Replacements in a minibinder for a lipocalin-like protein

The target was a lipocalin-like domain-containing protein from Flavobacteriaceae: MKNYLRPFLLVIVFVSCSNNDDDIDNQLVGSWNWLESSGGIAGSTTTPTSTGNTISVVISTNSLKQFTNGNLTFETNYTIEVRKSEIFGGQREMIIYENGFKQSFERKGNKLILYGECNDCFQSEYEKG

The starting binder had 65 residues: QKYPAGYVKFDDDDLKPGEVIVVDKDGKETIRDLQFLALDSPSAAPRFYLDENNVIKSIPESELQ

The predicted pose of the binder on its target:
């Protein structure tokens, strides 16, 4: 009877091989706290300190909500699609908002950086909450 | 198709990065901090609207035409 549980451990390992279902999760999903935005022709920078605003973003698999000072202020649907990026110079996964706008992104550990896809657009930096 | 009474403007030299102008149903303008999109292009304005709960939302691309 004691050895009966060992086959369950093998089944658990076999289920770990099924982690291919994690392919539907994306690097964006989670809660994110805004750290700063920068860019434009003048190279301006904004932060929670400079604006007096605390901003968080909750990203789900296909939707996104921005909260400003605890209040919902922006909500949209989105997809991830492979498109040409002007920022990174080539095809890469990008955020495609339901209104047709797009952003490129980088996930660096607990940091998420979003890039506007135009000359002199802004970038915004977030930390996982 | 008609979208709610309010809309969003990006076309103002006084805006800081991530700021937008929100125009409510009565034409009152306020500045709102929309940092997630990192947008400052005037061409973005017709693609967003302000709903009756004061939340900025995206207009589906199929409805822009």

The site lay mostly on target strands, where Val57, Leu64, Phe74, Tyr97 and Phe101 offered hydrophobic surface and Thr73, Thr76 and Asn99 offered hydrogen bonds. Nothing was measured in a lab; every structure and outcome was computed. Each candidate was made from the baseline, the best design so far, and was dropped unless said otherwise. Below, spelled-out residues are the binder's, and three-letter ones are the target's unless marked as the binder's.

The first candidate changed aspartate 33, hydrogen-bonded to Asn53, to leucine. Predicted binding held steady versus the baseline. Leucine packed on Thr51, Asn53 and Ile55, perhaps compensating for the lost bond.

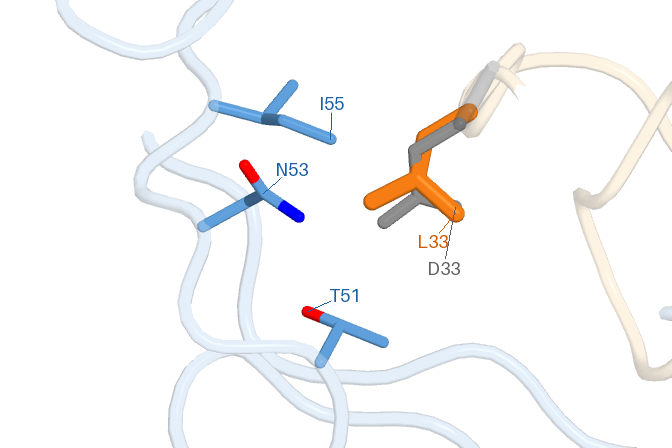
Aspartate 33 to leucine near target Thr51, Asn53 and Ile55, with the old side chain gray, the new one orange and target residues blue. These views use one predicted model apiece and draw its polar contacts as dashes; only those that persist from model to model count as bonds in the text.

Next came alanine 44 to phenylalanine, at a helix position without steady target contact. As far as predicted binding went, this was beneficial, and it became the baseline. The new ring packed on Phe101, probably burying hydrophobic surface beyond alanine's reach.

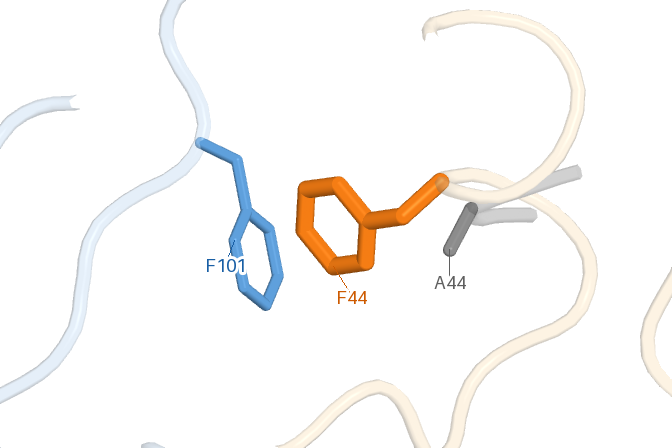
Alanine 44 to phenylalanine beside target Phe101.

Glutamine 35 to leucine was paired with glutamate 61 to lysine. The glutamine had touched Trp34 and Ile55 and hydrogen-bonded to Ser37; the glutamate had bonded backbone to backbone with Glu98. Next to the baseline, this candidate was predicted to bind about equally well. Leucine traded the Ser37 bond for packing on Tyr126, while lysine kept the backbone bond.

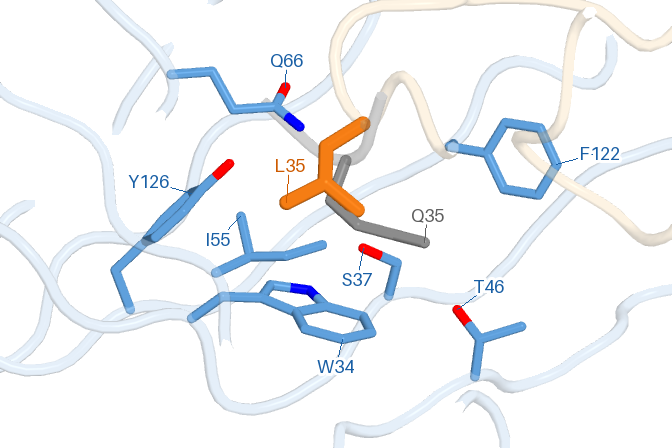
Glutamine 35 to leucine near target Trp34, Ser37, Ile55 and Tyr126.

Arginine 47 to valine and phenylalanine 48 to lysine followed. The arginine had hydrogen-bonded to Asn99, and the ring had rested on Phe74 and Asn99. With these replacements, predicted binding went down sharply. No reliable complex emerged; a charge against Phe74 could be costly, but neither replacement was isolated.

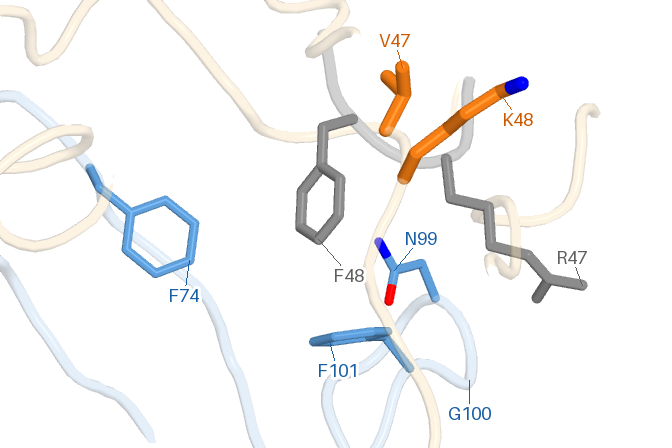
Arginine 47 to valine and phenylalanine 48 to lysine, overlaid on the baseline pose near target Phe74 and Asn99.

Serine 58, a strand residue hydrogen-bonded to Thr76, was changed to proline. Binding-wise, the candidate was predicted to be impaired. Proline touched Thr76, Glu98 and Asn99, but it cannot donate a hydrogen bond and fits strands poorly, either of which might explain the loss.

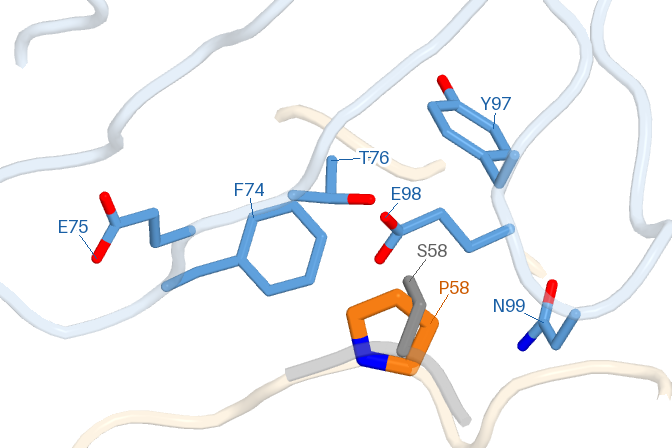
Serine 58 to proline near target Thr76, Glu98 and Asn99.

Leucine 37 to asparagine, valine 55 to leucine and isoleucine 56 to asparagine came together. All three originals had packed on Phe74, and the isoleucine's backbone had paired with Thr73 and Glu75. In this binder, the combination greatly reduced predicted binding. The pose was too uncertain to read, though polar amides probably suited this hydrophobic patch poorly.

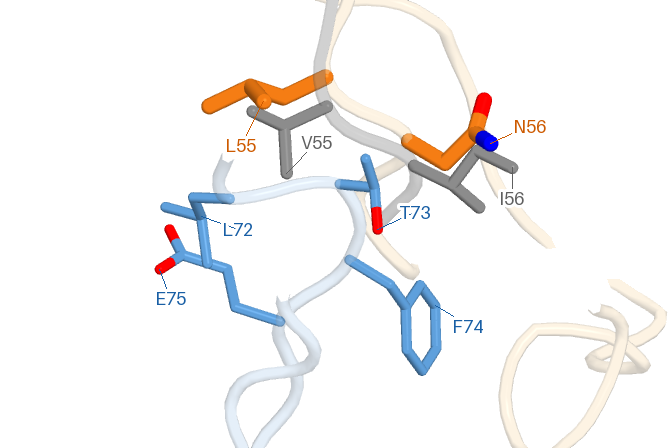
Isoleucine 56 to asparagine and valine 55 to leucine near target Leu72, Thr73, Phe74 and Glu75.

Isoleucine 59, which only grazed Glu98 and Asn99, was changed to methionine. Computed binding stayed near the baseline's. Methionine made equally little contact, suggesting a peripheral position.

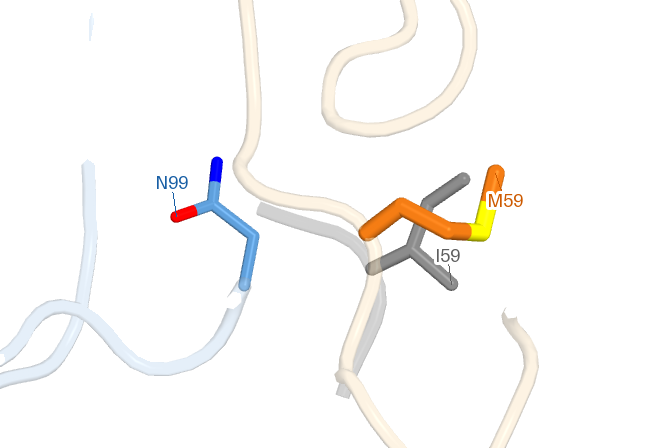
Isoleucine 59 to methionine near target Asn99.

The next candidate combined leucine 39 to tryptophan, isoleucine 56 to methionine and glutamate 61 to aspartate. These positions had touched Phe101, Phe74 and Asn99, respectively. For predicted binding, the set was detrimental. All three kept their contacts, leaving the decline unexplained.

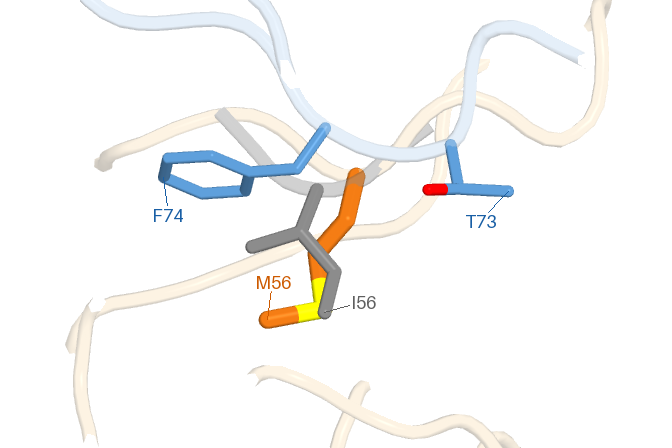
Isoleucine 56 to methionine near target Thr73 and Phe74.

Leucine 39 to valine, at the Phe101 contact, was then tried with glutamate 61 to aspartate, beside Glu98 and Asn99. Against the baseline, this candidate was predicted to bind worse. Again the contacts were unchanged. Aspartate was common to both declines, but position 39 had changed each time too.

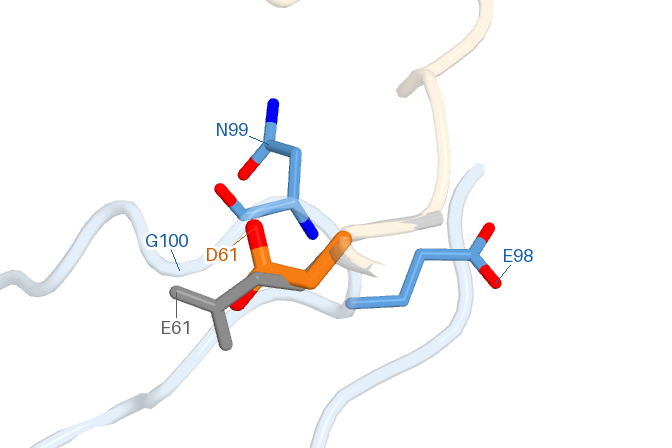
Glutamate 61 to aspartate near target Glu98, Asn99 and Gly100.

Phenylalanine 48 to methionine came with lysine 57 to alanine and isoleucine 59 to serine. The ring had packed on Phe74 and Asn99, the lysine had touched Glu75, and the isoleucine had made little contact. With these replacements, predicted binding fell steeply. No dependable pose remained. Even a hydrophobic substitute may not match the ring, although losing lysine beside an acidic residue could also have mattered.

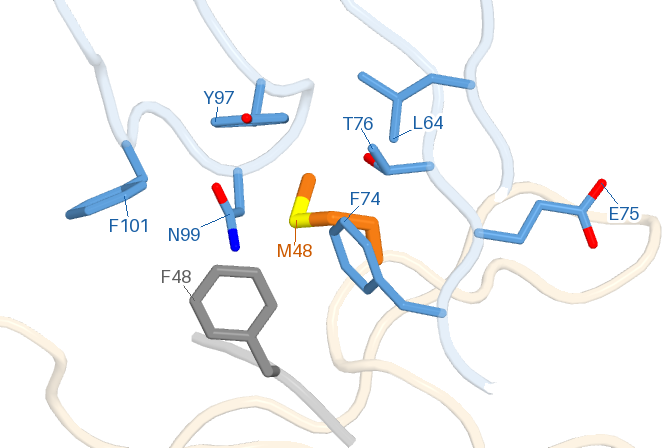
Phenylalanine 48 to methionine, overlaid on the baseline pose near target Phe74, Tyr97, Asn99 and Phe101.

Arginine 32, which packed on Thr73 and hydrogen-bonded to its backbone, was changed to isoleucine. In binding terms, the candidate was predicted to be weaker. Isoleucine kept the packing but not the bond, suggesting that the polar tip contributed.

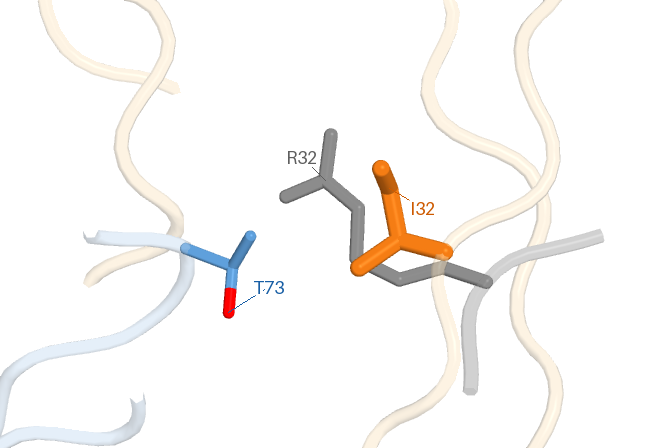
Arginine 32 to isoleucine beside target Thr73.

Aspartate 40 to glutamate, arginine 47 to glutamate and valine 55 to leucine followed. The originals had contacted Phe122, Asn99, and Leu72 with Phe74, respectively. Together the replacements greatly reduced predicted binding. Without a trustworthy pose, the charge reversal at 47 and the bulkier residue at 55 were only suspects.

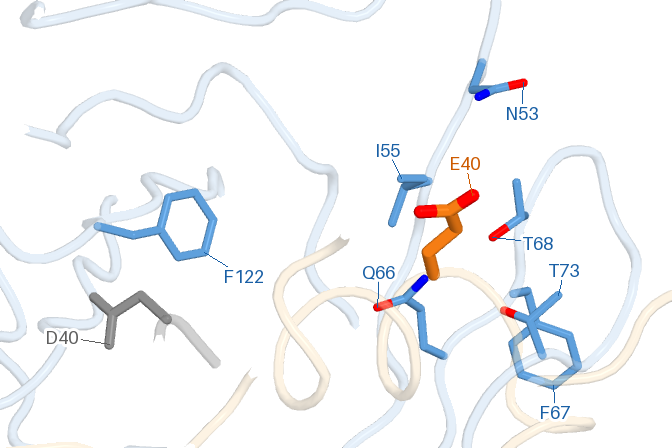
Aspartate 40 to glutamate, overlaid on the baseline pose, with target residues including Ile55, Gln66 and Phe122.

Proline 17 to methionine joined arginine 32 to tyrosine and isoleucine 56 to alanine. Proline had touched Thr46 and Phe122, arginine Thr73, and isoleucine Phe74. Predicted binding deteriorated badly versus the baseline. Methionine exchanged Thr46 for Ile41, tyrosine found no steady partner, and alanine kept the strand pairing. Binder Leu34 also left Phe74, so several losses may have added up.

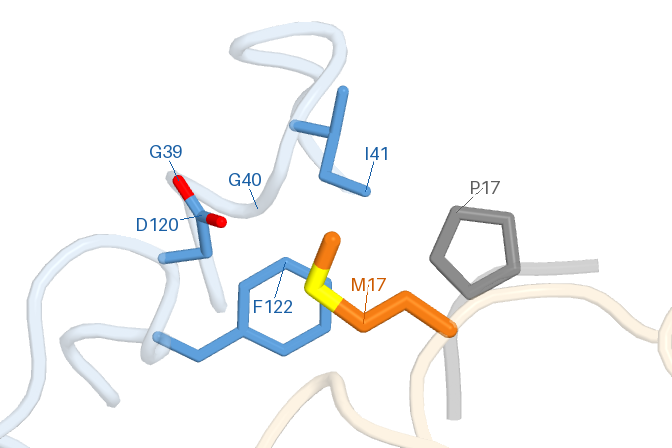
Proline 17 to methionine near target Ile41 and Phe122, with the earlier binder overlaid on the new pose.

Aspartate 33 to glutamine was paired with leucine 37 to valine. The aspartate had bonded to Asn53 and touched Ile55; the leucine had packed on Phe74, Tyr97 and Phe101. As far as predicted binding went, the pair was beneficial, and both entered the baseline. Glutamine packed on Thr51, Asn53 and Ile55, while valine kept only Phe101. Leucine 33 had made the same contacts without a gain, so that packing alone did not explain the result.

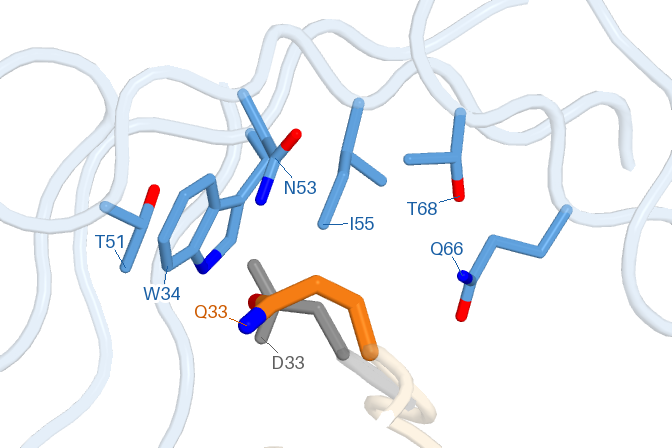
Aspartate 33 to glutamine near target Thr51, Asn53 and Ile55.

Arginine 32 to glycine and phenylalanine 48 to valine came next. The arginine by now only brushed Thr73, while the ring lay on Phe74 and Phe101. Next to the baseline, this candidate was predicted to bind far worse. Glycine had no steady contact, and valine reached neither target ring. Lost aromatic packing was a likely cause, though glycine may also have loosened its strand.

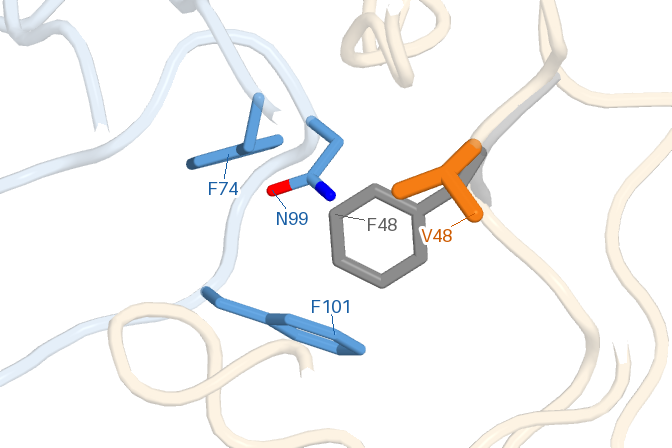
Phenylalanine 48 to valine near target Phe74, Asn99 and Phe101.

Proline 17, packed on Ser37, Ser38, Ser44 and Phe122, was changed to valine. With this replacement, predicted binding stayed put. Valine kept all but Ser38, along with a backbone bond to Thr46, so a similarly compact side chain apparently sufficed.

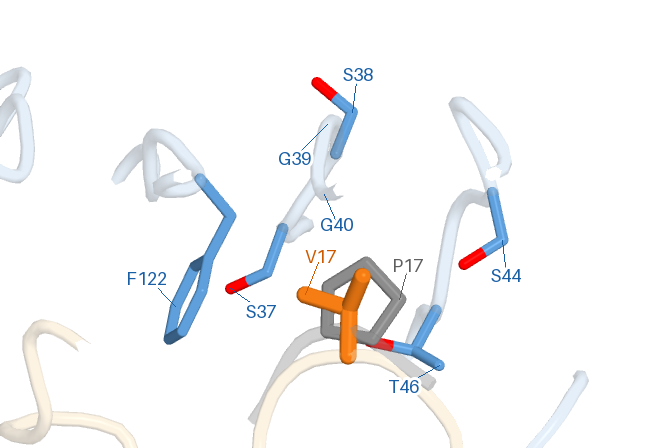
Proline 17 to valine near target Ser37, Ser44, Thr46 and Phe122.

Proline 46 to alanine, arginine 47 to serine and glutamate 61 to lysine were combined. Proline had lacked steady contact, arginine had bonded to Asn99, and glutamate had paired with the Glu98 backbone. Binding-wise, the candidate was predicted to be essentially unchanged. Alanine found no partner, lysine kept the pairing, and serine still hydrogen-bonded to Asn99, suggesting that position 47 did not require a positive charge.

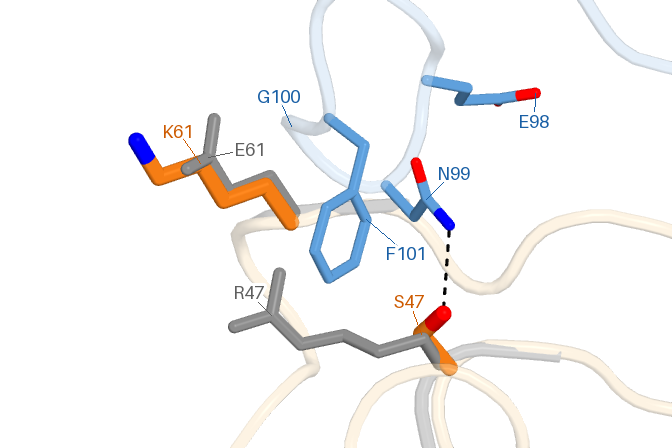
Glutamate 61 to lysine and arginine 47 to serine near target Glu98, Asn99 and Phe101.

Phenylalanine 10 to tryptophan came with phenylalanine 36 to valine and leucine 39 to phenylalanine. Position 10 had touched Phe101, position 36 had packed among Val57, Leu64, Gln66, Phe74, Tyr97 and Leu114, and position 39 had grazed Cys118 and Cys121. The trio boosted predicted binding and became the baseline. Valine packed on Val57, Leu64 and Phe74, and its backbone bonded to Gln66 and Gln103, while the new rings made little contact. The smaller residue may have let the loop seat better, but no replacement was isolated.

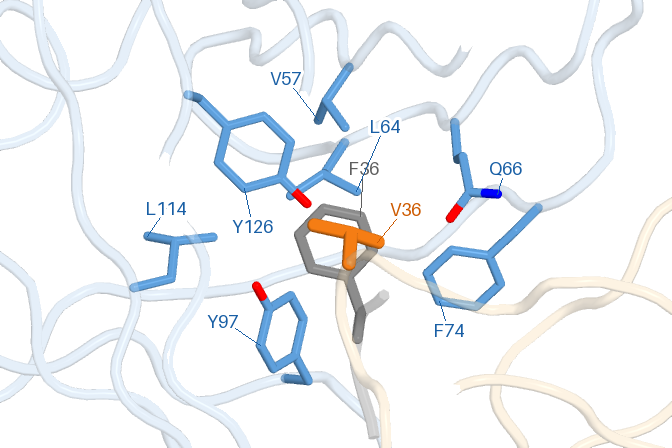
Phenylalanine 36 to valine near target Val57, Leu64, Gln66 and Phe74.

Arginine 47 to leucine, serine 58 to leucine and glutamate 61 to arginine were tried together. The originals had hydrogen-bonded to Asn99, Thr76 and Glu98, respectively. Predicted binding deteriorated sharply versus the baseline. The backbone bond to Glu98 survived, and the leucines reached Phe101, Phe74 and Tyr97, but that packing apparently did not repay the lost bonds to Asn99 and Thr76.

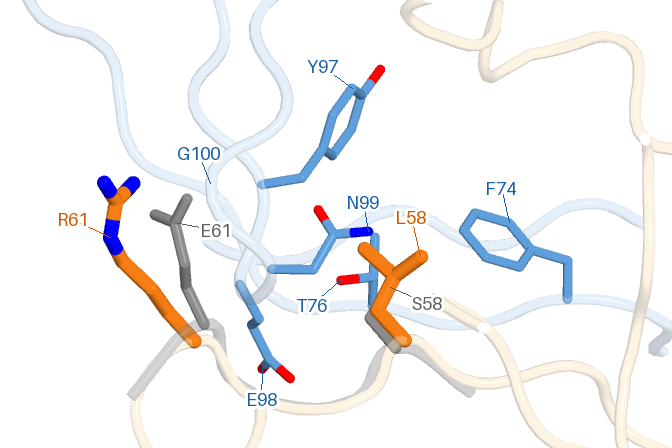
Serine 58 to leucine and glutamate 61 to arginine near target Thr76, Tyr97, Glu98 and Asn99.

The best design carried Trp10, Gln33, Val36, Val37, Phe39 and Phe44 as its binder replacements. It formed a confidently modelled complex and was predicted to bind far better than the start: QKYPAGYVKWDDDDLKPGEVIVVDKDGKETIRQLQVVAFDSPSFAPRFYLDENNVIKSIPESELQ

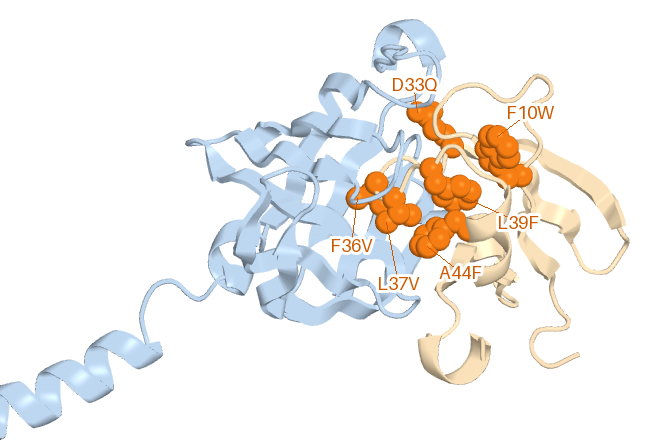
The final complex, with the target pale blue, the binder pale orange and the replaced side chains as orange spheres.

For this target, the predictions favored hydrophobic cover over Phe74 and Phe101, bordered by hydrogen bonds. Binder Phe44 was the only gain traced to one replacement, and every candidate lacking binder Phe48 fared far worse, though always with other changes. Valine suited binder positions 36 and 37 in the combinations tried. Binder Val55 and Ile56, on the strand pairing with Thr73 and Glu75, looked best left alone.

At the polar border, the predictions favored arginine at binder position 32 for Thr73, serine at 58 for Thr76, and a hydrogen-bonding residue such as arginine or serine at 47 for Asn99, with glutamine at 33 beside Asn53. Binder positions 17, 35 and 59 tolerated the nonpolar swaps in the neutral candidates, and 61 accepted lysine. The changes to avoid were proline at 58, hydrophobic replacements at 32 and, less certainly, at 47 or 58, polar side chains against Phe74, glutamate at 47 and aspartate at 61.